# Shaping a minibinder against a minor head structural protein

The binder covers a mostly helical surface of its target, a minor head structural protein, where charged and polar side chains mix with tyrosines and small aliphatic groups. The binder is a 74-residue miniprotein that meets this surface with two helices.

Target sequence: MSKFESKQKRLELANKRREAEEQRRIKALYKEVTEGVLDDVASIFERLEVGGKLTYEEMAKFKRLDRLMQGITLRINGLTKRRRNELLKYLAESYSYSYEYMAYSIETTALARLNYTAITAEQIQKATSNPVTGLTLTQTLEKNRSEIIYKVQQVVTRSLVEGATYGQMAKVLKETFDGDYKKSIRVARTEAHRIVESGKFEAVTHANRQGVIMTKKWNNVGDIRVRSKIGANHVVMQGQTRPVDEPFDLGGVQADVPGSSGVARHDIHCRCFTTYEVKEIQRKTHSDLADLTFEDWQKERLK

Starting binder: MEEEKEKLKQKIKRAQELQQQSHKAYDERFQKMMNDPNTTYEEIEEYTDQYLANQAELMKLYFEAIEKLKKLEQ

A model of the two together, with the target as the first chain:
């Protein structure tokens, strides 16, 4: 395995670790909110249950149902805001790391100074605001907020009419929040994957313009979940190689990198990724670059 | 008695139809708003809150009619 291939694998591993840590943070947010909702419901059961059940009649009195749903909605709104902020930070970090680590990997492989500069806030905002599926992360999470509030309203109101116990209601509420968690993680994976591939591609494109001529190669993960349908077949893309400035052909749909086609059936949940090779170096080489660590390279760049 | 039960059944059916119509209209308008570069996120949020308030009222009507019908059938 070449040193450049090894560095690209290190980048992939770092991104997988960041994804796992993000999933843990989002899960903790959902656990906190779910427990808060269940505590709100338990408190009402403690005060008002008869035979282990609440009635719609008792909950209609003194706006009890309305107050319960208002409190739950406030918790969901808080979840939505915290989740959005956390995921936006995660996407920004994923872009920046992928761009910078790839830039570092290219310079230390090609032994060339390629005039990379510090990533600006504008670059990060543009990268994280450029939706592949036609939706920004924020817009998708607002749709999820609408759906989870609707589902919880339905669960609570139905439970009161059907005479559910606390245990029955708690089970369905837990399942409802777990479903929303899974949707949020799925959205985050799709967006992070797009942004990682974009950051790598932008660093490589810059290097190519600066005289380090490179090729890109399409890789799938080689499992049963890789798309193989007519109109969205990524199995046949495995191993296809292009100059970095030429798009891949997905059967009439073009993409610079996996996740960039703008067509949902190609991009949503896509786990395919690019790897790169240096083909030619048209720059003066600097042997002192070979031994730079990523941290030292970053410090030199931010100067 | 049977006349009142039938009125409640029609109320239930109508509330369900309105819930479905409102949901469909929301999905369609949400998609259009996201594709319109002149629409702000705050406008999408306000529309979503209006949709949810409407659905909450329809849910109350639906379940109140269900409760009344159950009492008549006891």
């Amino acid at each position: 395995m070449s040193k450049f291939e090894s560095k690209q694998k290190r980048l992939e591993l770092a991104n997988k670790r960041r994804e796992a840590e993000e999933q843990r943070r989002i899960k903790a947010l959902y656990k906190e909110v779910t427990e808060g909702v269940l505590d709100d419901v338990a408190s009402i059961f403690e005060r008002l249950e008869v035979g282990g059940k609440l009635t719609y009649e008792e909950m209609a009195k003194f706006k009890r149902l309305d107050r319960l749903m208002q409190g739950i909605t406030l918790r969901i709104n808080g979840l939505t805001k915290r989740r959005r902020n956390e995921l936006l930070k995660y996407l920004a970090e994923s872009y920046s790391y992928s761009y910078e680590y790839m830039a570092y990997s290219i310079e230390t492989t090609a032994l060339a100074r390629l005039n990379y500069t510090a990533i600006t806030a504008e670059q990060i905002q543009k990268a994280t605001s450029n939706p592949v599926t036609g939706l920004t992360l924020t817009q998708t999470l607002e749709k999820n907020r609408s759906e989870i509030i609707y589902k919880v309203q339905q669960v609570v109101t139905r439970s009161l009419v059907e005479g559910a116990t606390y245990g029955q209601m708690a089970k369905v509420l837990k399942e409802t929040f777990d479903g929303d968690y899974k949707k949020s993680i799925r959205v985050a994976r799709t967006e992070a994957h797009r942004i990682v591939e974009s950051g790598k591609f932008e660093a490589v494109t810059h290097a190519n313009r600066q005289g380090v001529i490179m090729t890109k190669k399409w890789n799938n993960v080689g499992d049963i979940r890789v798309r193989s349908k007519i109109g969205a077949n990524h199995v046949v893309m495995q191993g296809q190689t292009r100059p970095v400035d030429e798009p891949f052909d997905l059967g009439g749909v073009q993409a610079d990198v996996p996740g960039s086609s703008g067509v949902a059936r190609h991009d949503i949940h896509c786990r395919c990724f690019t790897t790169y090779e240096v083909k030619e170096i048209q720059r003066k080489t600097h042997s002192d670059l070979a031994d730079l660590t990523f941290e030292d390279w970053q410090k030199e760049r931010l100067k | 008695m049977e006349e009142e039960k039938e009125k409640l059944k029609q109320k239930i059916k109508r509330a369900q139809e309105l819930q479905q119509q409102s949901h469909k209209a929301y999905d369609e308008r949400f998609q259009k708003m996201m594709n319109d570069p002149n629409t702000t996120y705050e406008e999408i949020e306000e529309y979503t809150d209006q949709y949810l308030a409407n659905q909450a009222e329809l849910m109350k009507l639906y379940f109140e009619a269900i409760e009344k019908l159950k009492k008549l059938e006891q």

All structures and outcomes here come from computation, not from experiment. Each candidate makes one swap in the running best, initially the starting binder.

## 1. Lys70→His

Problem: What happens to binding with Lys70→His, in binder helix 2?

Solution: It is predicted to go down. Lys70 only grazes target Val161, whereas histidine lies against target Tyr56. Contacts shift elsewhere too: binder Tyr62 gains Val161, but binder Phe63 loses it, and binder Leu52 leaves target Tyr150. The losses may outweigh the gains, and lysine stays.

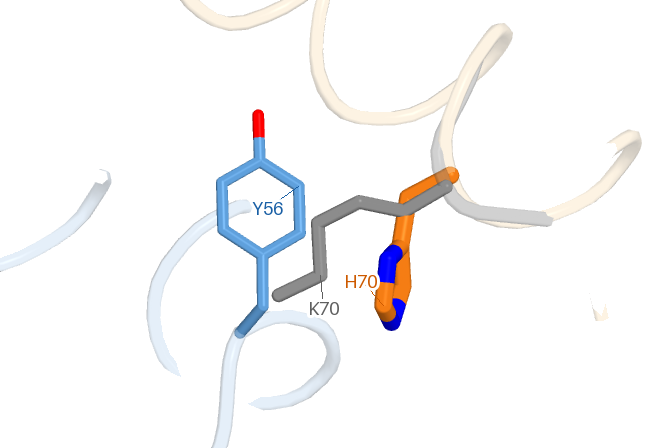
Lys70→His with target Tyr56, showing the old side chain in gray, the new in orange and the target residue in blue. Throughout, dashed lines are the polar contacts of just the one model drawn; the text goes by what most predictions agree on, which may be fewer bonds.

## 2. Asp49→Gln

Problem: If we make the helix 2 swap Asp49→Gln, does the binder hold on any differently?

Solution: Yes, its predicted hold is far weaker. Asp49 sits near the like-charged target Glu142 but forms a salt bridge with target Arg145. The candidate cannot be placed reliably; losing the bridge plausibly costs more than easing the repulsion returns.

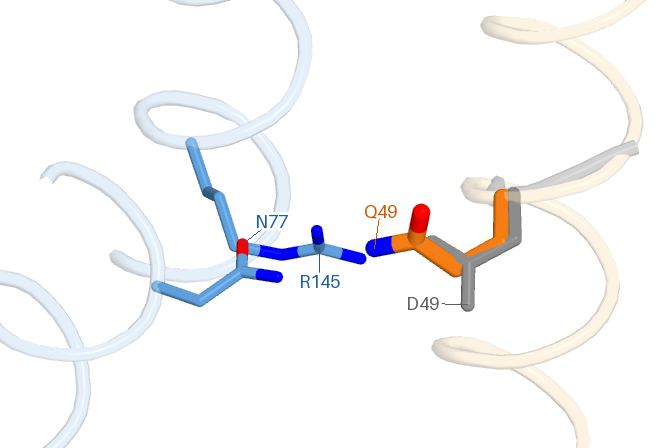
Asp49→Gln with target Asn77 and Arg145.

## 3. Phe30→Met

Problem: At a best estimate, does Phe30→Met in helix 1 strengthen, weaken or preserve binding?

Solution: It weakens it, by this prediction. The Phe30 ring rests against target Lys143. Methionine's contacts are uncertain, but a flexible chain may cover the lysine's hydrocarbon stem less well than a flat ring does.

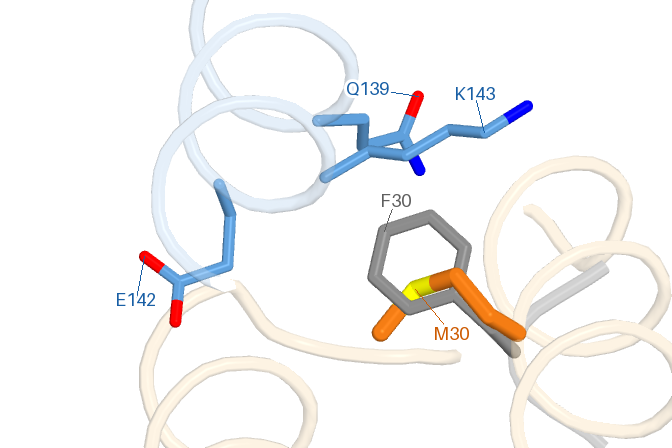
Phe30→Met with target Gln139, Glu142 and Lys143.

## 4. Gln55→His

Problem: What does Gln55→His in helix 2 do to binding?

Solution: Predicted binding falls. Gln55 lies against target Tyr150, and the candidate yields no dependable bound structure. Perhaps the stiffer histidine cannot settle against that ring as glutamine does.

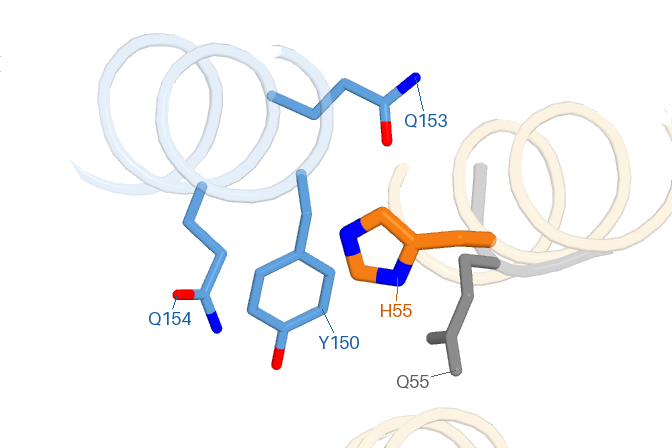
Gln55→His with target Tyr150, Gln153 and Gln154.

## 5. Glu45→Ala

Problem: With Glu45→Ala in helix 2, does the binder grip the target any differently?

Solution: Not really; the modelled grip is about the same. Alanine removes a negative charge near target Glu142 and only brushes that residue and target Arg145. Any relief may be offset by having so little side chain to offer. Glutamate stays.

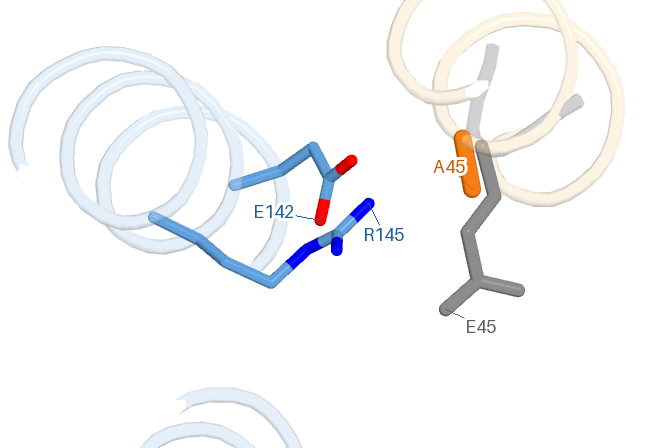
Glu45→Ala with target Glu142 and Arg145.

## 6. Tyr41→Leu

Problem: Would you expect Tyr41→Leu in helix 2 to strengthen, weaken or preserve binding?

Solution: It strengthens it, by this prediction. Tyrosine hydrogen-bonds to target Arg84 and Glu142 and touches target Thr138. Leucine keeps the Thr138 contact and gives up both bonds, while binder Glu45 gains a salt bridge with Arg84. The smaller side chain may free the arginine for a charged partner. This candidate becomes the running best.

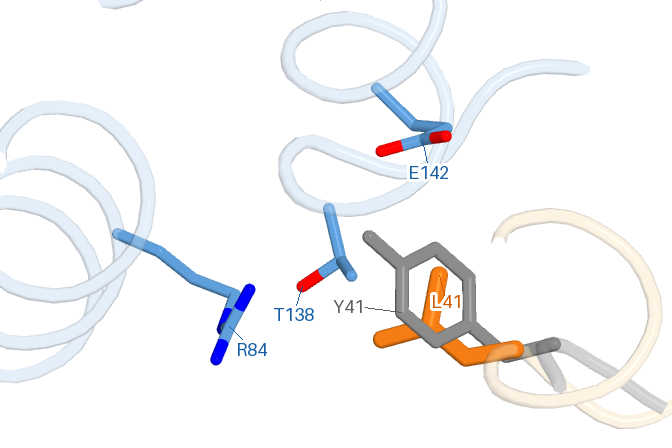
Tyr41→Leu with target Arg84, Thr138 and Glu142.

## 7. Tyr51→Trp

Problem: What happens to binding with Tyr51→Trp in helix 2?

Solution: It is predicted to stay put. Tyr51 skims target Ser146 and Tyr150, while the larger tryptophan makes fuller contact with Tyr150. Binder His23 gains a hydrogen bond to target Glu147, but binder Asp27 now sits near that same negative charge. These effects may cancel, and the swap is not kept.

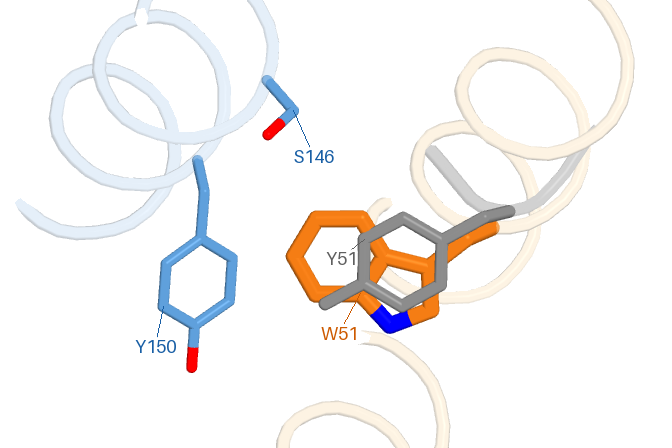
Tyr51→Trp with target Ser146 and Tyr150.

## 8. Glu45→Asp

Problem: If we swap in Glu45→Asp, does the binder's hold change?

Solution: Yes, the computed hold drops sharply, leaving no trustworthy pose. In the running best, Glu45 bridges to target Arg84 and rests against target Glu142. Aspartate, one carbon shorter, may miss the arginine while still repelling Glu142. Alanine, tolerated before that bridge formed, carries no such charge.

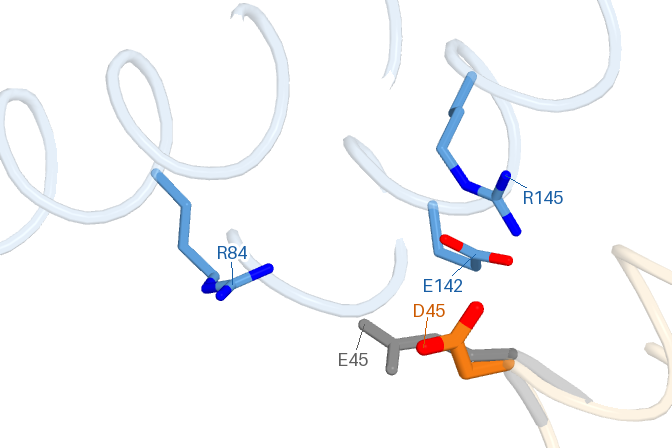
Glu45→Asp with target Arg84, Glu142 and Arg145.

## 9. Met59→Lys

Problem: Is Met59→Lys in helix 2 likely to strengthen, weaken or preserve binding?

Solution: It greatly weakens predicted binding. Met59 nestles among target Tyr150, Gln153 and Gln154. Lysine's placement is unresolved, but it would probably bring a charge into a sheltered spot where none of these three can balance it.

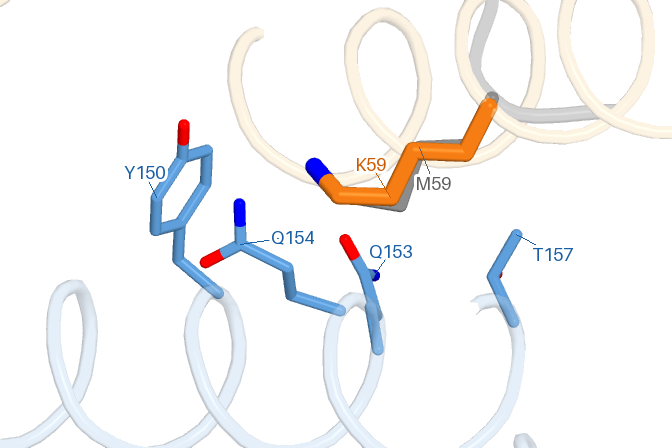
Met59→Lys with target Tyr150, Gln153, Gln154 and Thr157.

## 10. Lys70→Ile

Problem: How does binding respond to Lys70→Ile?

Solution: It is predicted to fall steeply. In the current running best, Lys70 donates a hydrogen bond to the backbone of target Val161. The candidate has no reliable pose, but isoleucine's side chain cannot make that bond. Together with the histidine result, this suggests that lysine's reach and amino tip matter.

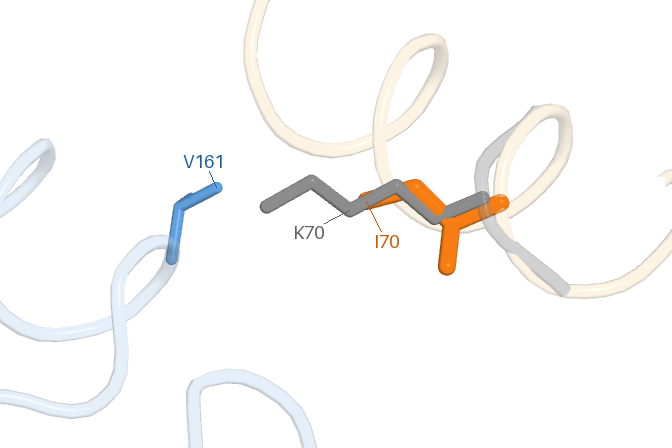
Lys70→Ile with target Val161.

## 11. Glu64→Asp

Problem: Does the binder hold on any differently with Glu64→Asp in helix 2?

Solution: Yes, it is predicted to hold on better. Glutamate both leans on target Tyr56 and hydrogen-bonds to it; aspartate keeps only the bond. The contacts do not explain the gain, though a shorter chain may sacrifice less freedom on binding. Asp64 joins Leu41 in the running best.

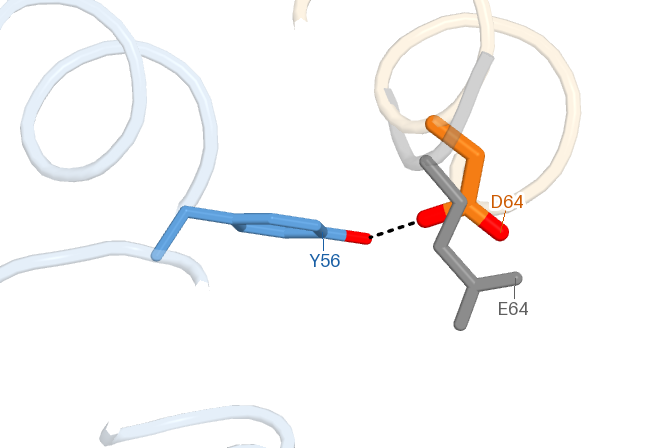
Glu64→Asp with target Tyr56.

## 12. Phe30→Tyr

Problem: What is your best estimate for Phe30→Tyr: stronger, weaker or unchanged binding?

Solution: Far weaker, by this prediction. Phe30 now lies against target Glu142 and Lys143, and the tyrosine candidate cannot be positioned with confidence. Its added hydroxyl may be crowded or lack a partner. With methionine also disfavored, the site seems to prefer a plain ring.

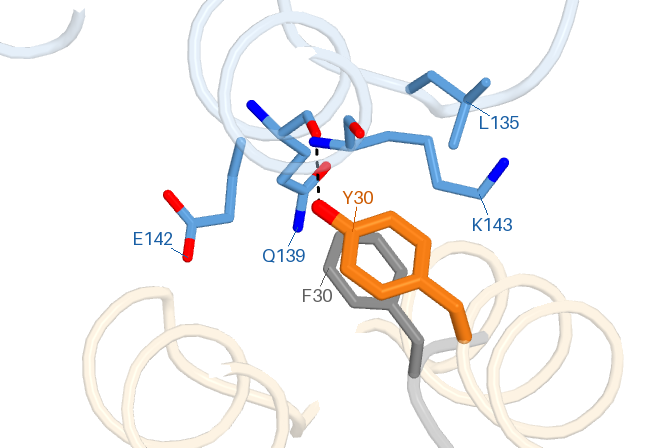
Phe30→Tyr with target Leu135, Gln139, Glu142 and Lys143.

## 13. Glu67→Lys

Problem: What happens to binding with Glu67→Lys in helix 2?

Solution: Modelled binding drops a long way. Lysine keeps glutamate's contact with target Tyr56 and adds target Ala60. Despite other new contacts, binder Leu52 and Met59 both lose target Tyr150, and binder Phe63 loses target Arg158. The charge reversal may shift the helix at the expense of its central packing.

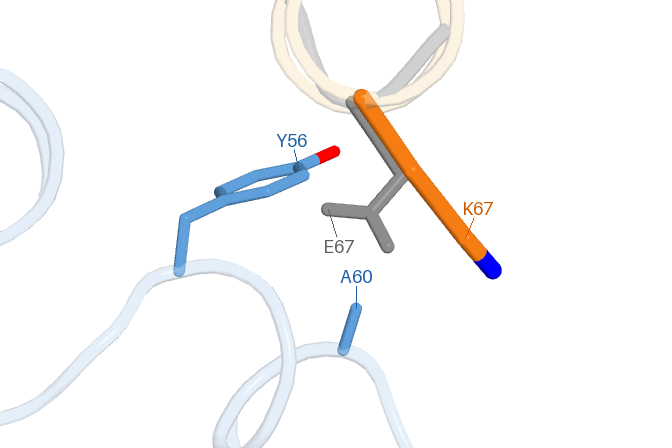
Glu67→Lys with target Tyr56 and Ala60.

## 14. Met34→Ala

Problem: If we make the helix 1 swap Met34→Ala, does the grip change?

Solution: Yes, the predicted grip improves. Methionine touches target Leu135 and Gln139. Alanine keeps the Gln139 contact and adds a hydrogen bond to it through its own backbone. Binder Phe30 takes over Leu135, and binder Gln19 gains a hydrogen bond to target Tyr150. Less bulk may let helix 1 seat more closely, and the swap is carried forward.

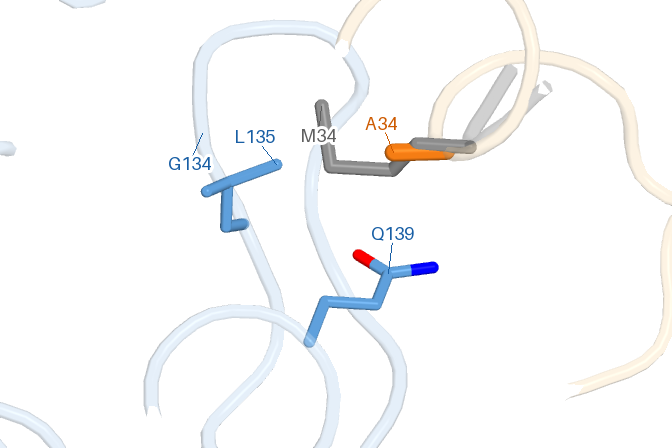
Met34→Ala with target Gly134, Leu135 and Gln139.

## 15. Glu67→Asp

Problem: Would Glu67→Asp strengthen, weaken or preserve binding?

Solution: It roughly preserves it, by this prediction. Aspartate retains the contact with target Tyr56 and adds target Val161, without clear benefit. Set beside the lysine result, this suggests that charge matters more here than length. Glutamate stays.

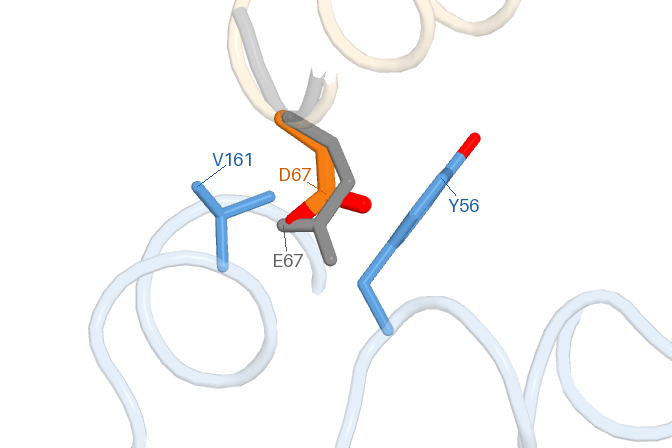
Glu67→Asp with target Tyr56 and Val161.

## What this target wants

The overall best design combines Tyr41→Leu, Glu64→Asp and Met34→Ala. It has a confidently modelled interface and is predicted to bind far better than the starting binder.

Final binder: MEEEKEKLKQKIKRAQELQQQSHKAYDERFQKMANDPNTTLEEIEEYTDQYLANQAELMKLYFDAIEKLKKLEQ

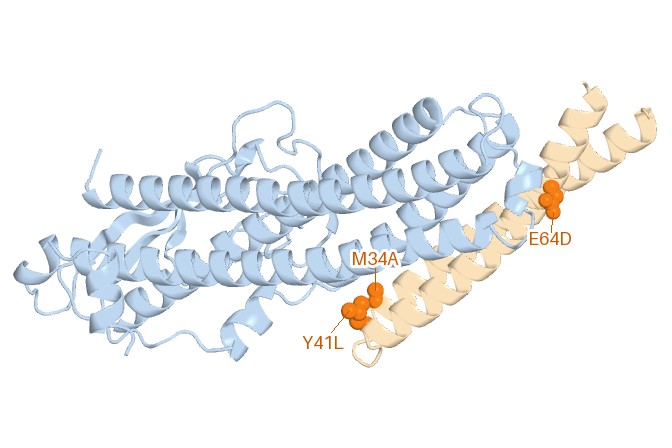
The final complex, with the target in pale blue, the binder in pale orange and the changed side chains as orange spheres.

The predictions favor a line of nonpolar binder side chains: Phe30 against target Leu135 and Lys143, Leu52 and Met59 around target Tyr150, and Phe63 by target Thr157 and Val161. Leu52 and Phe63 are never swapped, so their roles are inferred from contacts alone. Less bulk is favored at binder positions 34 and 41, where alanine and leucine appear to help neighbors engage.

Around this core, the predictions favor polar groups of suitable reach. Binder Glu45 and Asp49 pair with target Arg84 and Arg145, while binder Asp64 and Lys70 hydrogen-bond to target Tyr56 and the Val161 backbone. Glutamine suits binder position 55, and either acid suits 67.

On the binder, the predictions argue against lysine at 59 or 67, methionine or tyrosine at 30, aspartate at 45, glutamine at 49, histidine at 55, and histidine or isoleucine at 70.